# Fitting a nanobody to a HicA family toxin

How can a few antibody loops satisfy a surface that mixes greasy side chains, opposite charges and exposed backbone? Nonpolar patches need cover, while any polar group shut away from water needs a new partner. That is the problem on this type II toxin-antitoxin system HicA family toxin from Burkholderia cepacia.

Target sequence: MKTKHARTLSAIYTKPTLGGIVFADIEALVVALGGSIHEGAGSRIAFELNGTRRYLHRPHPGKEAKRYQVEDVRDWFNEMGIKP

Starting nanobody: QVQLQESGGGLVQAGGSLRLTCALSERVSDNYILGWFRQPPGKEREFVASLALEVGYTHYTDSVKGRFTISRDNAENTLYLQMNSLKTEDTAVYYCAAKRPTRYGGFGDGFYWGQGTQVTVSS

A model of the two together, with the target as the first chain:
Amino acid sequence: MKTKHARTLSAIYTKPTLGGIVFADIEALVVALGGSIHEGAGSRIAFELNGTRRYLHRPHPGKEAKRYQVEDVRDWFNEMGIKP
Amino acid sequence: QVQLQESGGGLVQAGGSLRLTCALSERVSDNYILGWFRQPPGKEREFVASLALEVGYTHYTDSVKGRFTISRDNAENTLYLQMNSLKTEDTAVYYCAAKRPTRYGGFGDGFYWGQGTQVTVSS
């Protein structure tokens, strides 16, 4: 696993939940895992991986994922067995 | 464009093992997703296993978890599927697949496919 993806995955699992994770780095990790990103209206997107989806909004104006989004991705990854 | 060729299929008794081999015509970049699919008689092609090269992540369909193992030999440009504890429902044509990753796209889009190898599991 490339060092950047390993750092992103570790950061997603850090407790208490971090507020500084760049959303695009989560997108890149999902793609690297074999998933895809589906664009919706406005800031809406869906992550798809292993036949499941998670619906999110890209942050605007900032770049950082909200803590509740990080927690949702963490739970989703845990259900799929994707761990640091 | 990468070309894929499967081998190692055949007739095997239930409970037995087979190892499928997929030769890739060239080395693919680390961001490729490699996988195995199968088409049972009279059914549509279905996902079996995948290996995301960049992150080393493997995923399996539920019916093969614990019995099948996907792996690769980067030096030989070869993907493997080790199939243990075979069941009659594993009977299918097995396809090797490689996907050039896209940031955006539909599920299953962009795979390059092999020609397939028949696996028949008899009781």
């Amino acid at each position: 696993m490339k060092t950047k993806h390993a750092r992103t995955l570790s950061a997603i699992y850090t407790k208490p939940t971090l507020g500084g994770i760049v959303f695009a780095d989560i997108e890149a990790l999902v793609v690297a895992l074999g998933g895809s990103i589906h664009e919706g209206a406005g800031s809406r997107i869906a992550f798809e991986l292993n036949g499941t989806r998670r619906y999110l909004h890209r942050p605007h104006p900032g770049k950082e994922a909200k803590r509740y989004q990080v927690e949702d991705v963490r739970d989703w990854f845990n259900e799929m067995g994707i761990k640091p | 464009q990468v070309q894929l060729q499967e081998s190692g299929g055949g007739l095997v008794q239930a409970g037995g093992s087979l190892r499928l081999t997929c030769a890739l015509s060239e080395r693919v970049s680390d961001n490729y997703i490699l996988g195995w699919f199968r088409q049972p008689p009279g059914k549509e092609r279905e996902f079996v296993a995948s290996l995301a090269l960049e992150v080393g992540y493997t995923h399996y369909t539920d019916s093969v978890k614990g019995r099948f193992t996907i792996s690769r030999d980067n030096a030989e440009n070869t993907l493997y599927l080790q199939m243990n504890s075979l069941k009659t429902e594993d009977t299918a044509v097995y396809y090797c697949a490689a996907k050039r990753p896209t940031r955006y796209g539909g599920f299953g889009d962009g795979f390059y496919w092999g020609q397939g190898t028949q696996v028949t599991v008899s009781s």

All structures and outcomes here are computer predictions, not measurements. Numbering runs sequentially along each chain, without an antibody scheme. Each mutant is built on the current lead, the best binder so far, which stays in place unless outperformed.

## The binding loops at the helical face and strand edge

Do p.Ile33Leu, p.Glu54Lys and p.Tyr104Gln make the starting binder stick better?

Result: No, predicted binding is far worse, with no reliable pose. In the lead, Glu54 forms a salt bridge with target Lys2 and a hydrogen bond with target His5, so lysine there plausibly brings repulsion. Also at stake are Ile33's packing on target Gly34 and Tyr104's hydrogen bonds to target Glu39 and Arg58.

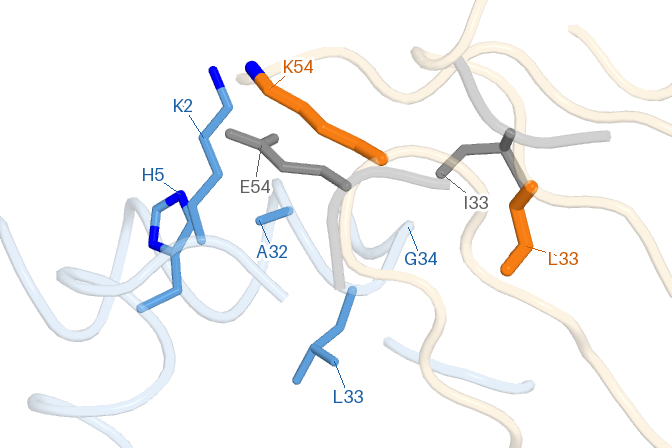
Close-up of p.Glu54Lys and p.Ile33Leu near target Lys2, His5 and Gly34, with old side chains gray, new ones orange and target residues blue. Here and below, any dashes link polar atoms that lie close in one sampled model; the discussion ignores those that don't recur across predictions.

What consequence do p.Tyr57Asn and p.Phe107Met have?

Result: Predicted binding becomes much weaker, and the model cannot place the binder confidently. Tyr57, in CDR2, rests on target Leu33 and Ile82 and hydrogen-bonds to target Asn50. Asparagine probably covers too little of this nonpolar patch. Phe107, in CDR3, only grazes target Glu48 in the lead.

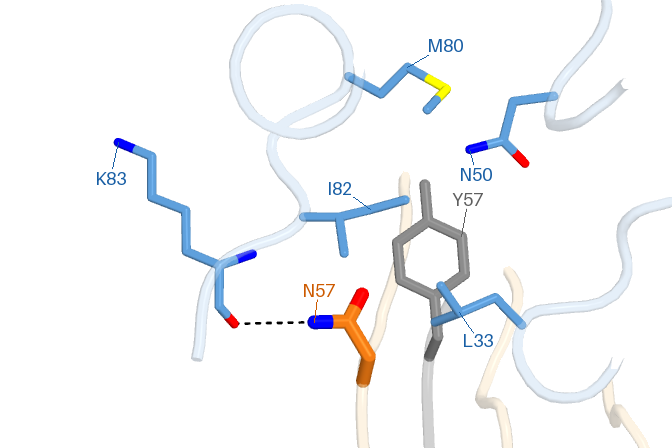
Close-up of p.Tyr57Asn near target Leu33, Asn50 and Ile82.

Compared with the current lead, does the p.Tyr57Leu and p.Gly106Phe mutant bind better?

Result: No, predicted binding declines sharply, leaving no trustworthy pose. Leucine keeps position 57 greasy but cannot make tyrosine's hydrogen bond. Phenylalanine may also crowd the loop where Gly106 skims target His38.

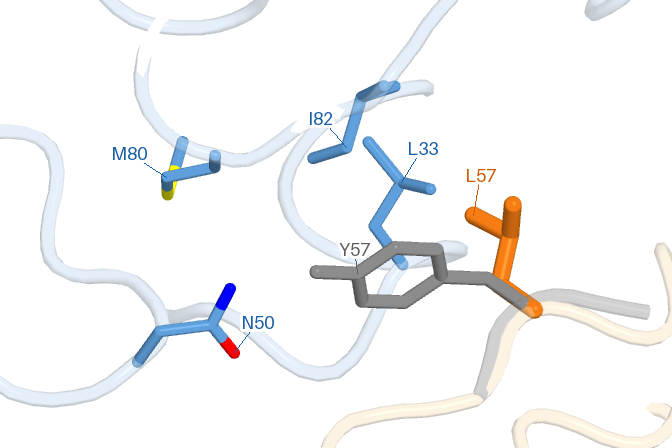
Close-up of p.Tyr57Leu, overlaid on the earlier pose, near target Leu33, Asn50 and Ile82.

Do p.Pro101Ala, p.Thr102Ser and p.Tyr104Asp help the binder hold on?

Result: Yes, predicted binding improves greatly, and this mutant becomes the current lead. Ala101 and Ser102 still touch target Val31 lightly, with Ser102 also brushing target Gly35 and Ser36. Asp104 gives up tyrosine's packing on target Ile37 and Glu39 and its hydrogen bonds, merely grazing Ser36.

The gains appear in unchanged binder residues. Arg103, already paired with target Glu27, now packs on Ile37 and forms a salt bridge with Glu39, while Phe107 settles on target Asn50. Removing the ring may make room for arginine, though no substitution is tested alone.

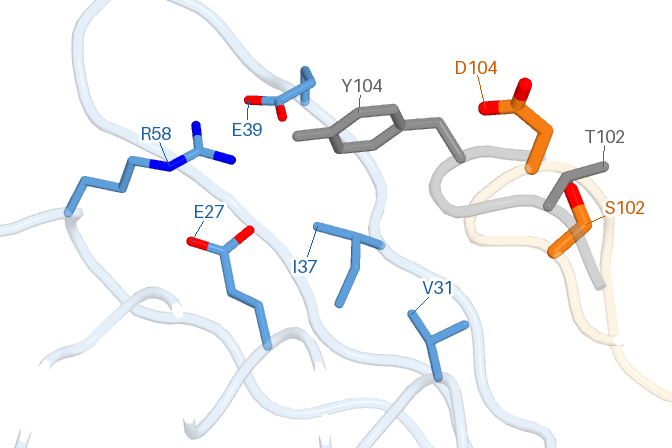
Close-up of p.Tyr104Asp and p.Thr102Ser near target Val31, Ile37, Glu39 and Arg58.

## The nonpolar patch and its polar borders

What happens with p.Tyr57Asn, p.His59Phe and p.Asp104Asn?

Result: Modelled binding becomes far weaker. Asn57 keeps target Leu33 but loses Ile82 and the hydrogen bond to Asn50. Phe59 spreads beyond histidine's contact with target Asn50 onto Leu33, Leu49 and Ile82, while Asn104 has no lasting contact. The extra nonpolar packing apparently fails to repay the other changes.

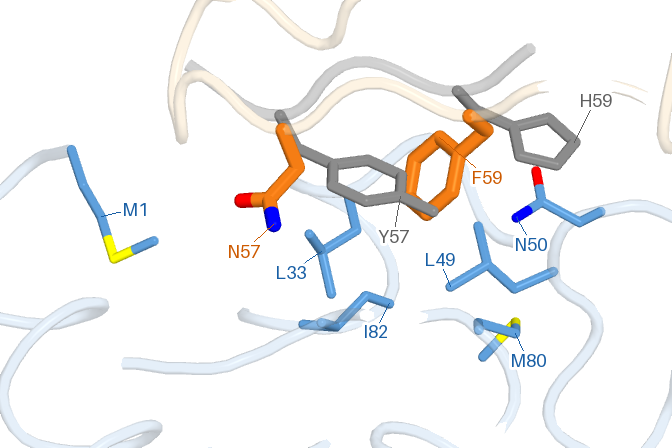
Close-up of p.Tyr57Asn and p.His59Phe near target Leu33, Leu49, Asn50 and Ile82.

Against the current lead, do p.Tyr57Trp and p.Phe107Asn improve binding?

Result: No, predicted binding falls steeply and the pose is uncertain. Tryptophan is aromatic but bulkier than tyrosine and lacks its hydroxyl. In this lead, Phe107 packs on target Asn50 and Gly51 and makes a backbone hydrogen bond to target Glu48; asparagine would offer less packing surface.

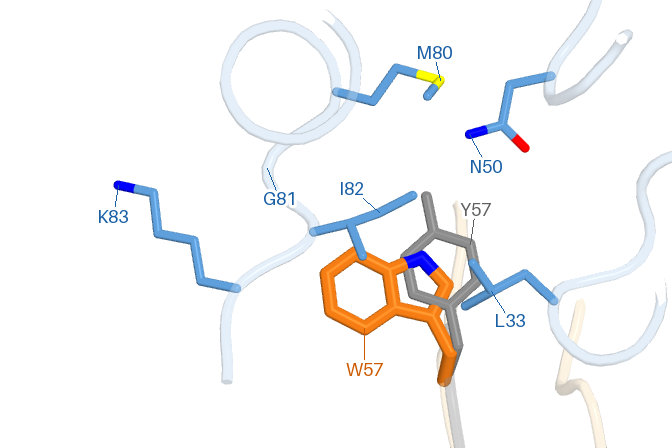
Close-up of p.Tyr57Trp, overlaid on the earlier pose, near target Leu33, Asn50 and Ile82.

Does the binder stick better with p.Ile33Gln, p.Glu54Tyr and p.Phe107Thr?

Result: No, it is predicted to bind far worse, with no dependable arrangement. Glu54 packs on target Lys2, His5 and Ala32 and hydrogen-bonds to the first two. Tyrosine removes its negative charge, while the other substitutions put polar groups where nonpolar side chains cover target Gly34 and Gly51. Any of these could matter.

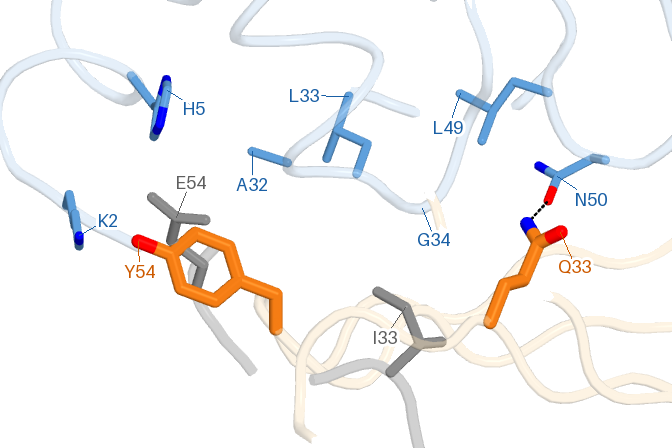
Close-up of p.Glu54Tyr and p.Ile33Gln near target Lys2, His5, Ala32 and Gly34.

What do p.Tyr57Leu, p.Arg103Tyr and p.Gly105Ile do to binding?

Result: It becomes much weaker in the prediction, which yields no convincing complex. Tyrosine cannot replace Arg103's salt bridges to target Glu27 and Glu39, and position 57 again loses its hydroxyl. Gly105 bonds to target Ser36 through its backbone, so isoleucine's effect is harder to infer.

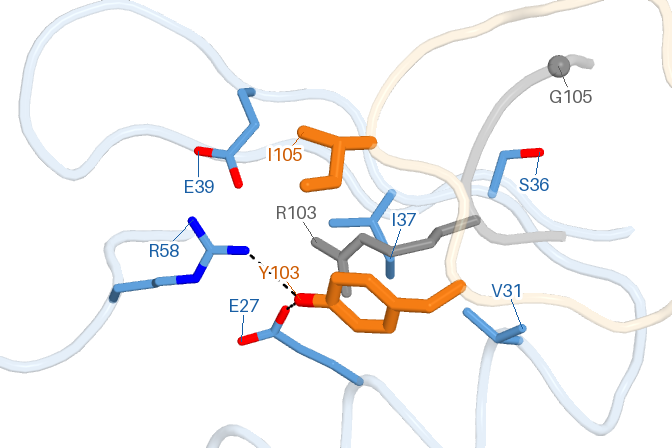
Close-up of p.Arg103Tyr and p.Gly105Ile near target Glu27, Ser36, Ile37 and Glu39.

Is the p.Val55Ala and p.Tyr57His mutant an improvement on the current lead?

Result: No, computed binding drops heavily, without a secure pose. Val55 nestles against target Met1, His5, Ala32 and Leu33. Alanine and the smaller, more polar histidine ring probably leave the area around Leu33 underfilled.

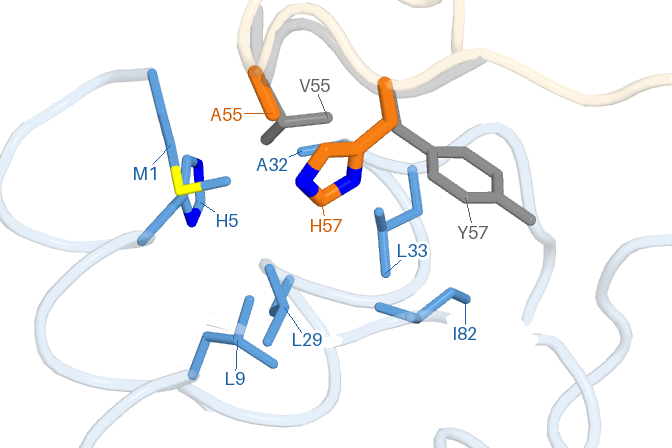
Close-up of p.Tyr57His and p.Val55Ala, overlaid on the earlier pose, near target Met1, His5, Leu33 and Ile82.

Do p.Ile33Asn, p.Tyr57Phe and p.Phe107Met tighten the grip?

Result: No, predicted binding is far worse and the binder's placement is unresolved. Phenylalanine keeps the ring at 57 but drops the hydroxyl suited to target Asn50. With the packing at binder positions 33 and 107 also altered, the hydroxyl's own value stays unknown.

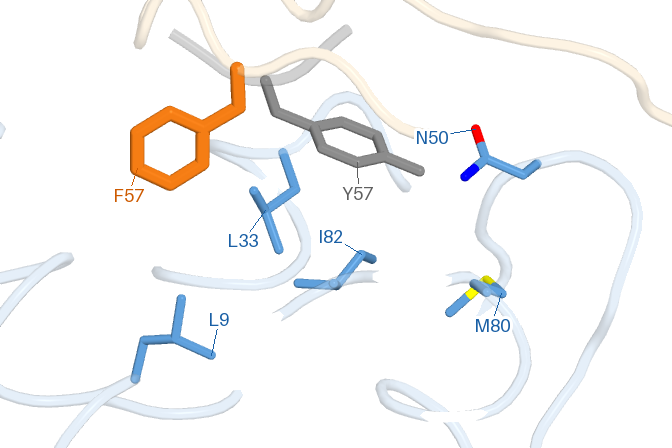
Close-up of p.Tyr57Phe near target Leu33, Asn50 and Ile82.

## The acidic pair and the neighbouring helices

What follows from p.Ser102Asp and p.Arg103Lys?

Result: Predicted binding becomes far weaker, and no clear pose emerges. Lysine keeps the positive charge but lacks arginine's broad guanidinium group, which may be needed to span target Glu27 and Glu39. Aspartate also adds a negative charge near those acids, where serine makes only light contacts.

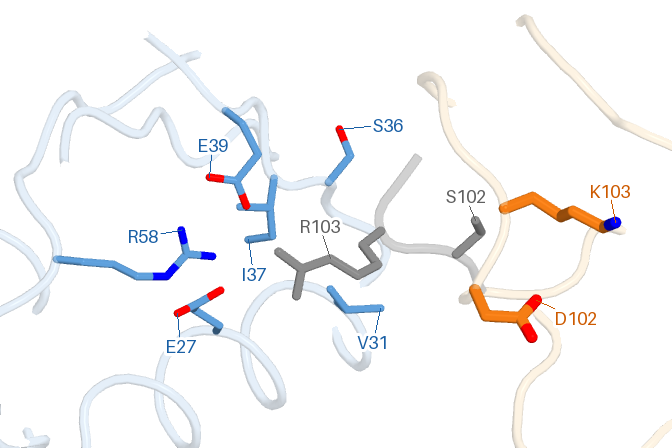
Close-up of p.Arg103Lys and p.Ser102Asp, overlaid on the earlier pose, near target Glu27, Ile37 and Glu39.

Compared with the current lead, do p.Ile33Val and p.Ala101Tyr give better binding?

Result: No, modelled binding declines greatly, with the docking left in doubt. Valine shortens the side chain lying on target Gly34. Tyrosine may be too large where Ala101 just reaches target Val31.

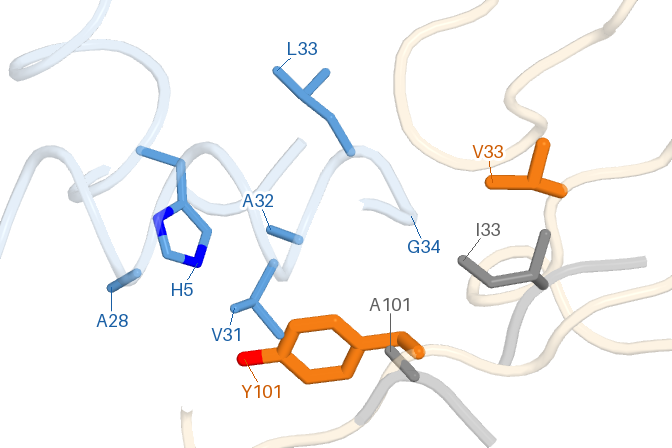
Close-up of p.Ala101Tyr and p.Ile33Val near target Val31, Ala32 and Gly34.

Would p.Ile33Asn, p.Tyr57Phe and p.Arg103Pro make the binder stick better?

Result: No, predicted binding is much worse, with no credible pose. Proline removes Arg103's charge and the backbone NH available for pairing with target Ile37. The other two substitutions also occur together in an earlier unfavorable mutant, so proline need not be the sole cause.

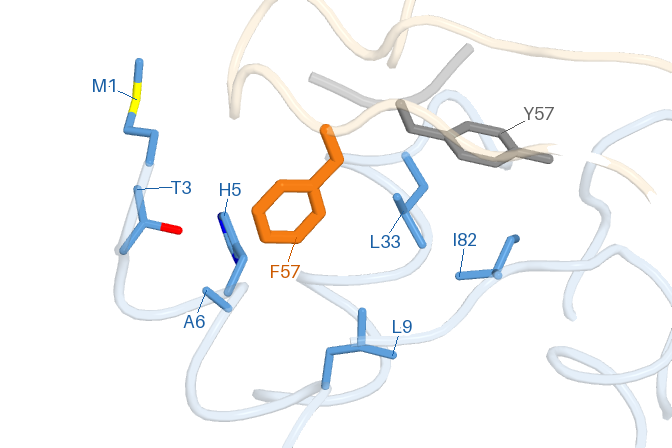
Close-up of p.Tyr57Phe near target His5, Leu9, Leu33 and Ile82.

What consequence do p.Tyr57Asn and p.Ser102Arg have?

Result: Computed binding becomes far weaker, and the pose shifts. Asn57 again retains only target Leu33, and binder Phe107 slips off target Gly51. Arg102 gains nothing over serine's glancing contacts with target Val31, Gly35 and Ser36, so its charge finds no salt-bridge partner.

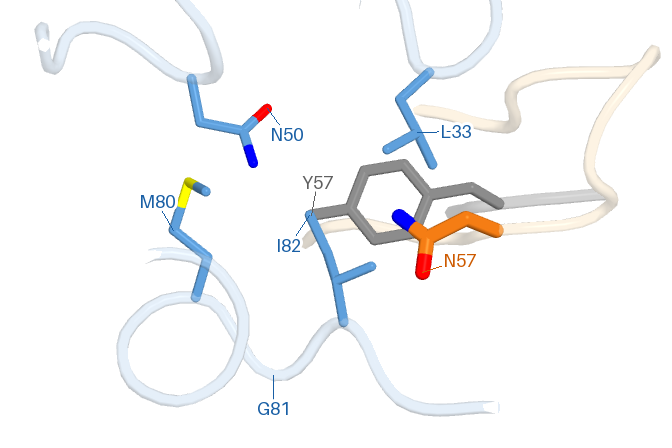
Close-up of p.Tyr57Asn near target Leu33, Asn50 and Ile82.

Does the p.Glu54Trp, p.Arg103Ser and p.Phe107Met mutant outperform the current lead?

Result: No, predicted binding falls a long way, and no pose can be trusted. Tryptophan removes the acid beside target Lys2, serine cannot bridge the target glutamates, and methionine replaces the ring on target Asn50. Their separate costs cannot be untangled.

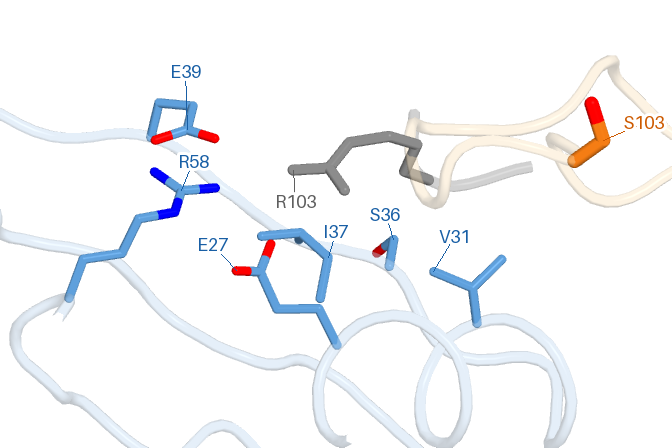
Close-up of p.Arg103Ser, overlaid on the earlier pose, near target Glu27, Ile37 and Glu39.

Do p.Val55Trp, p.His59Leu and p.Ala101Leu improve the hold?

Result: No, predicted binding is far worse. Trp55 reaches target Ala6, Leu9 and Leu29 but abandons Met1 and Ala32. Leu59 trades target Asn50 for Ile82, and Leu101 packs on target Ala32. Binder Tyr57 and Lys99 gain hydrogen bonds to the backbone of target Lys83 and Gly34, respectively. However, binder Ala52 leaves target Leu33, and Glu54 loses its hydrogen bonds to target Lys2 and His5. The added bulk seems to unseat CDR2.

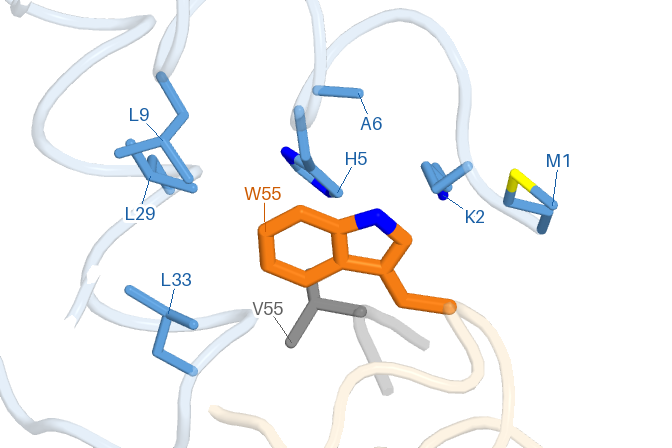
Close-up of p.Val55Trp near target Met1, His5, Leu9, Leu29 and Leu33.

## CDR3 beside target Gly34 and Ser36

What effect do p.Lys99Arg and p.Arg100Lys have?

Result: Predicted binding becomes stronger, and this mutant takes over as the current lead. Neither original residue has a steady target contact, nor does Lys100, but Arg99 hydrogen-bonds to the backbone of target Gly34. Arginine's reach and multiple donors plausibly suit that exposed backbone. Meanwhile, binder Gly105 loses its bond to target Ser36 and Phe107 its packing on target Asn50 and Gly51, so contacts explain the gain only partly.

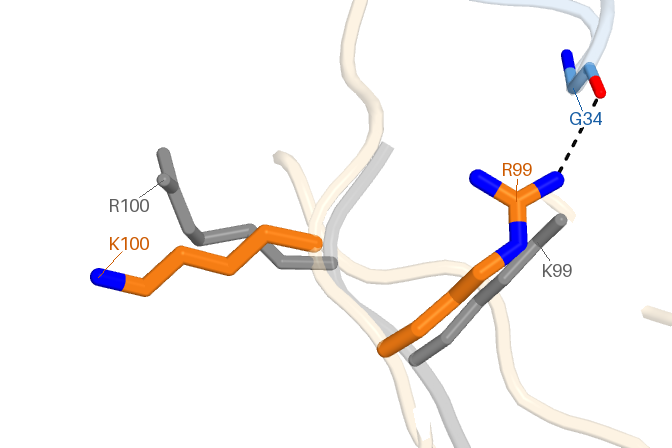
Close-up of p.Lys99Arg and p.Arg100Lys with target Gly34.

Compared with the current lead, do p.Gly56Asp, p.Gly105Leu and p.Asp109Glu improve binding?

Result: Yes, predicted binding improves, and all three are kept. Leu105 restores the backbone hydrogen bond to target Ser36, and binder Phe107 regains its bond to target Glu48 and its packing on Asn50 and Gly51. Positions 56 and 109 make no steady contact before or after. Leucine may steady the loop, but it is not tested alone, and the earlier mutant carrying isoleucine here fares poorly alongside other changes.

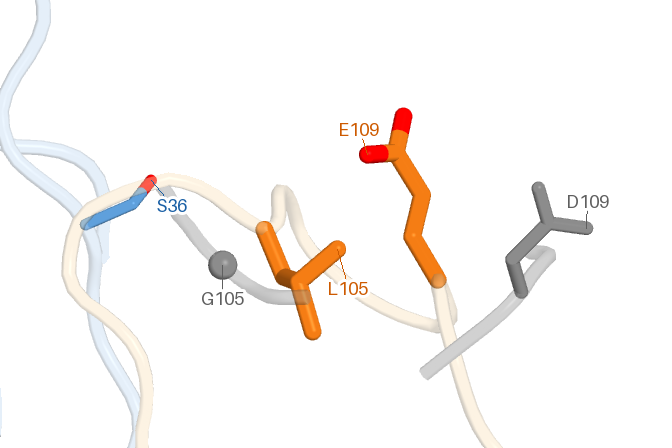
Close-up of p.Gly105Leu and p.Asp109Glu with target Ser36.

## What this target wants from a binder

That last mutant is the best overall, with a confidently modelled interface and far better predicted binding than the start. It carries p.Gly56Asp, p.Lys99Arg, p.Arg100Lys, p.Pro101Ala, p.Thr102Ser, p.Tyr104Asp, p.Gly105Leu and p.Asp109Glu.

Final nanobody: QVQLQESGGGLVQAGGSLRLTCALSERVSDNYILGWFRQPPGKEREFVASLALEVDYTHYTDSVKGRFTISRDNAENTLYLQMNSLKTEDTAVYYCAARKASRDLGFGEGFYWGQGTQVTVSS

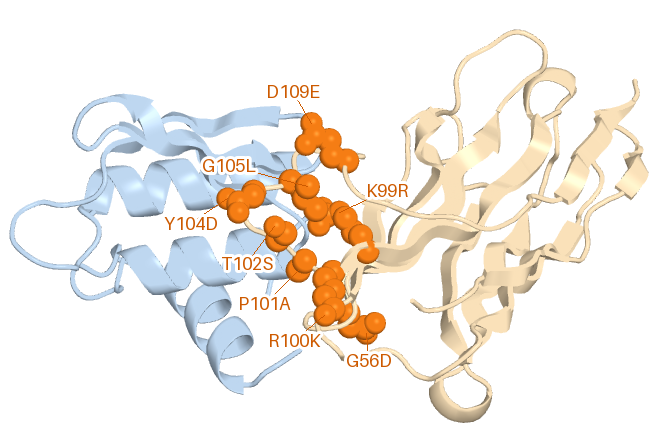
The whole final complex, with the target pale blue, the binder pale orange and side chains that differ from the start as orange spheres.

Every mutant combines substitutions, so these preferences are inferences. In CDR2, the predictions favor acidic Glu54 beside target Lys2 and His5, compact Ala52 and Val55 on target Leu33, and Tyr57 covering Leu33 and Ile82 while bonding to Asn50. Binder His59 also rests on target Asn50, and Ile33 in CDR1 covers target Gly34.

In CDR3, they favor Arg103 spanning target Glu27 and Glu39, despite the like charge of nearby target Arg58, with small residues at 101 and 102 and aspartate at 104. Binder Arg99 meets the backbone of target Gly34, while the backbones of Arg103, Leu105 and Phe107 bond to target Ile37, Ser36 and Glu48, respectively. Phe107 also lays its ring on target Asn50 and Gly51.

The predictions argue against replacing binder Ile33, Glu54, Tyr57, Arg103 or Phe107, even conservatively, and against bulky side chains at 55 or 101. They also discourage adding nonpolar contact at the expense of well-placed hydrogen bonds.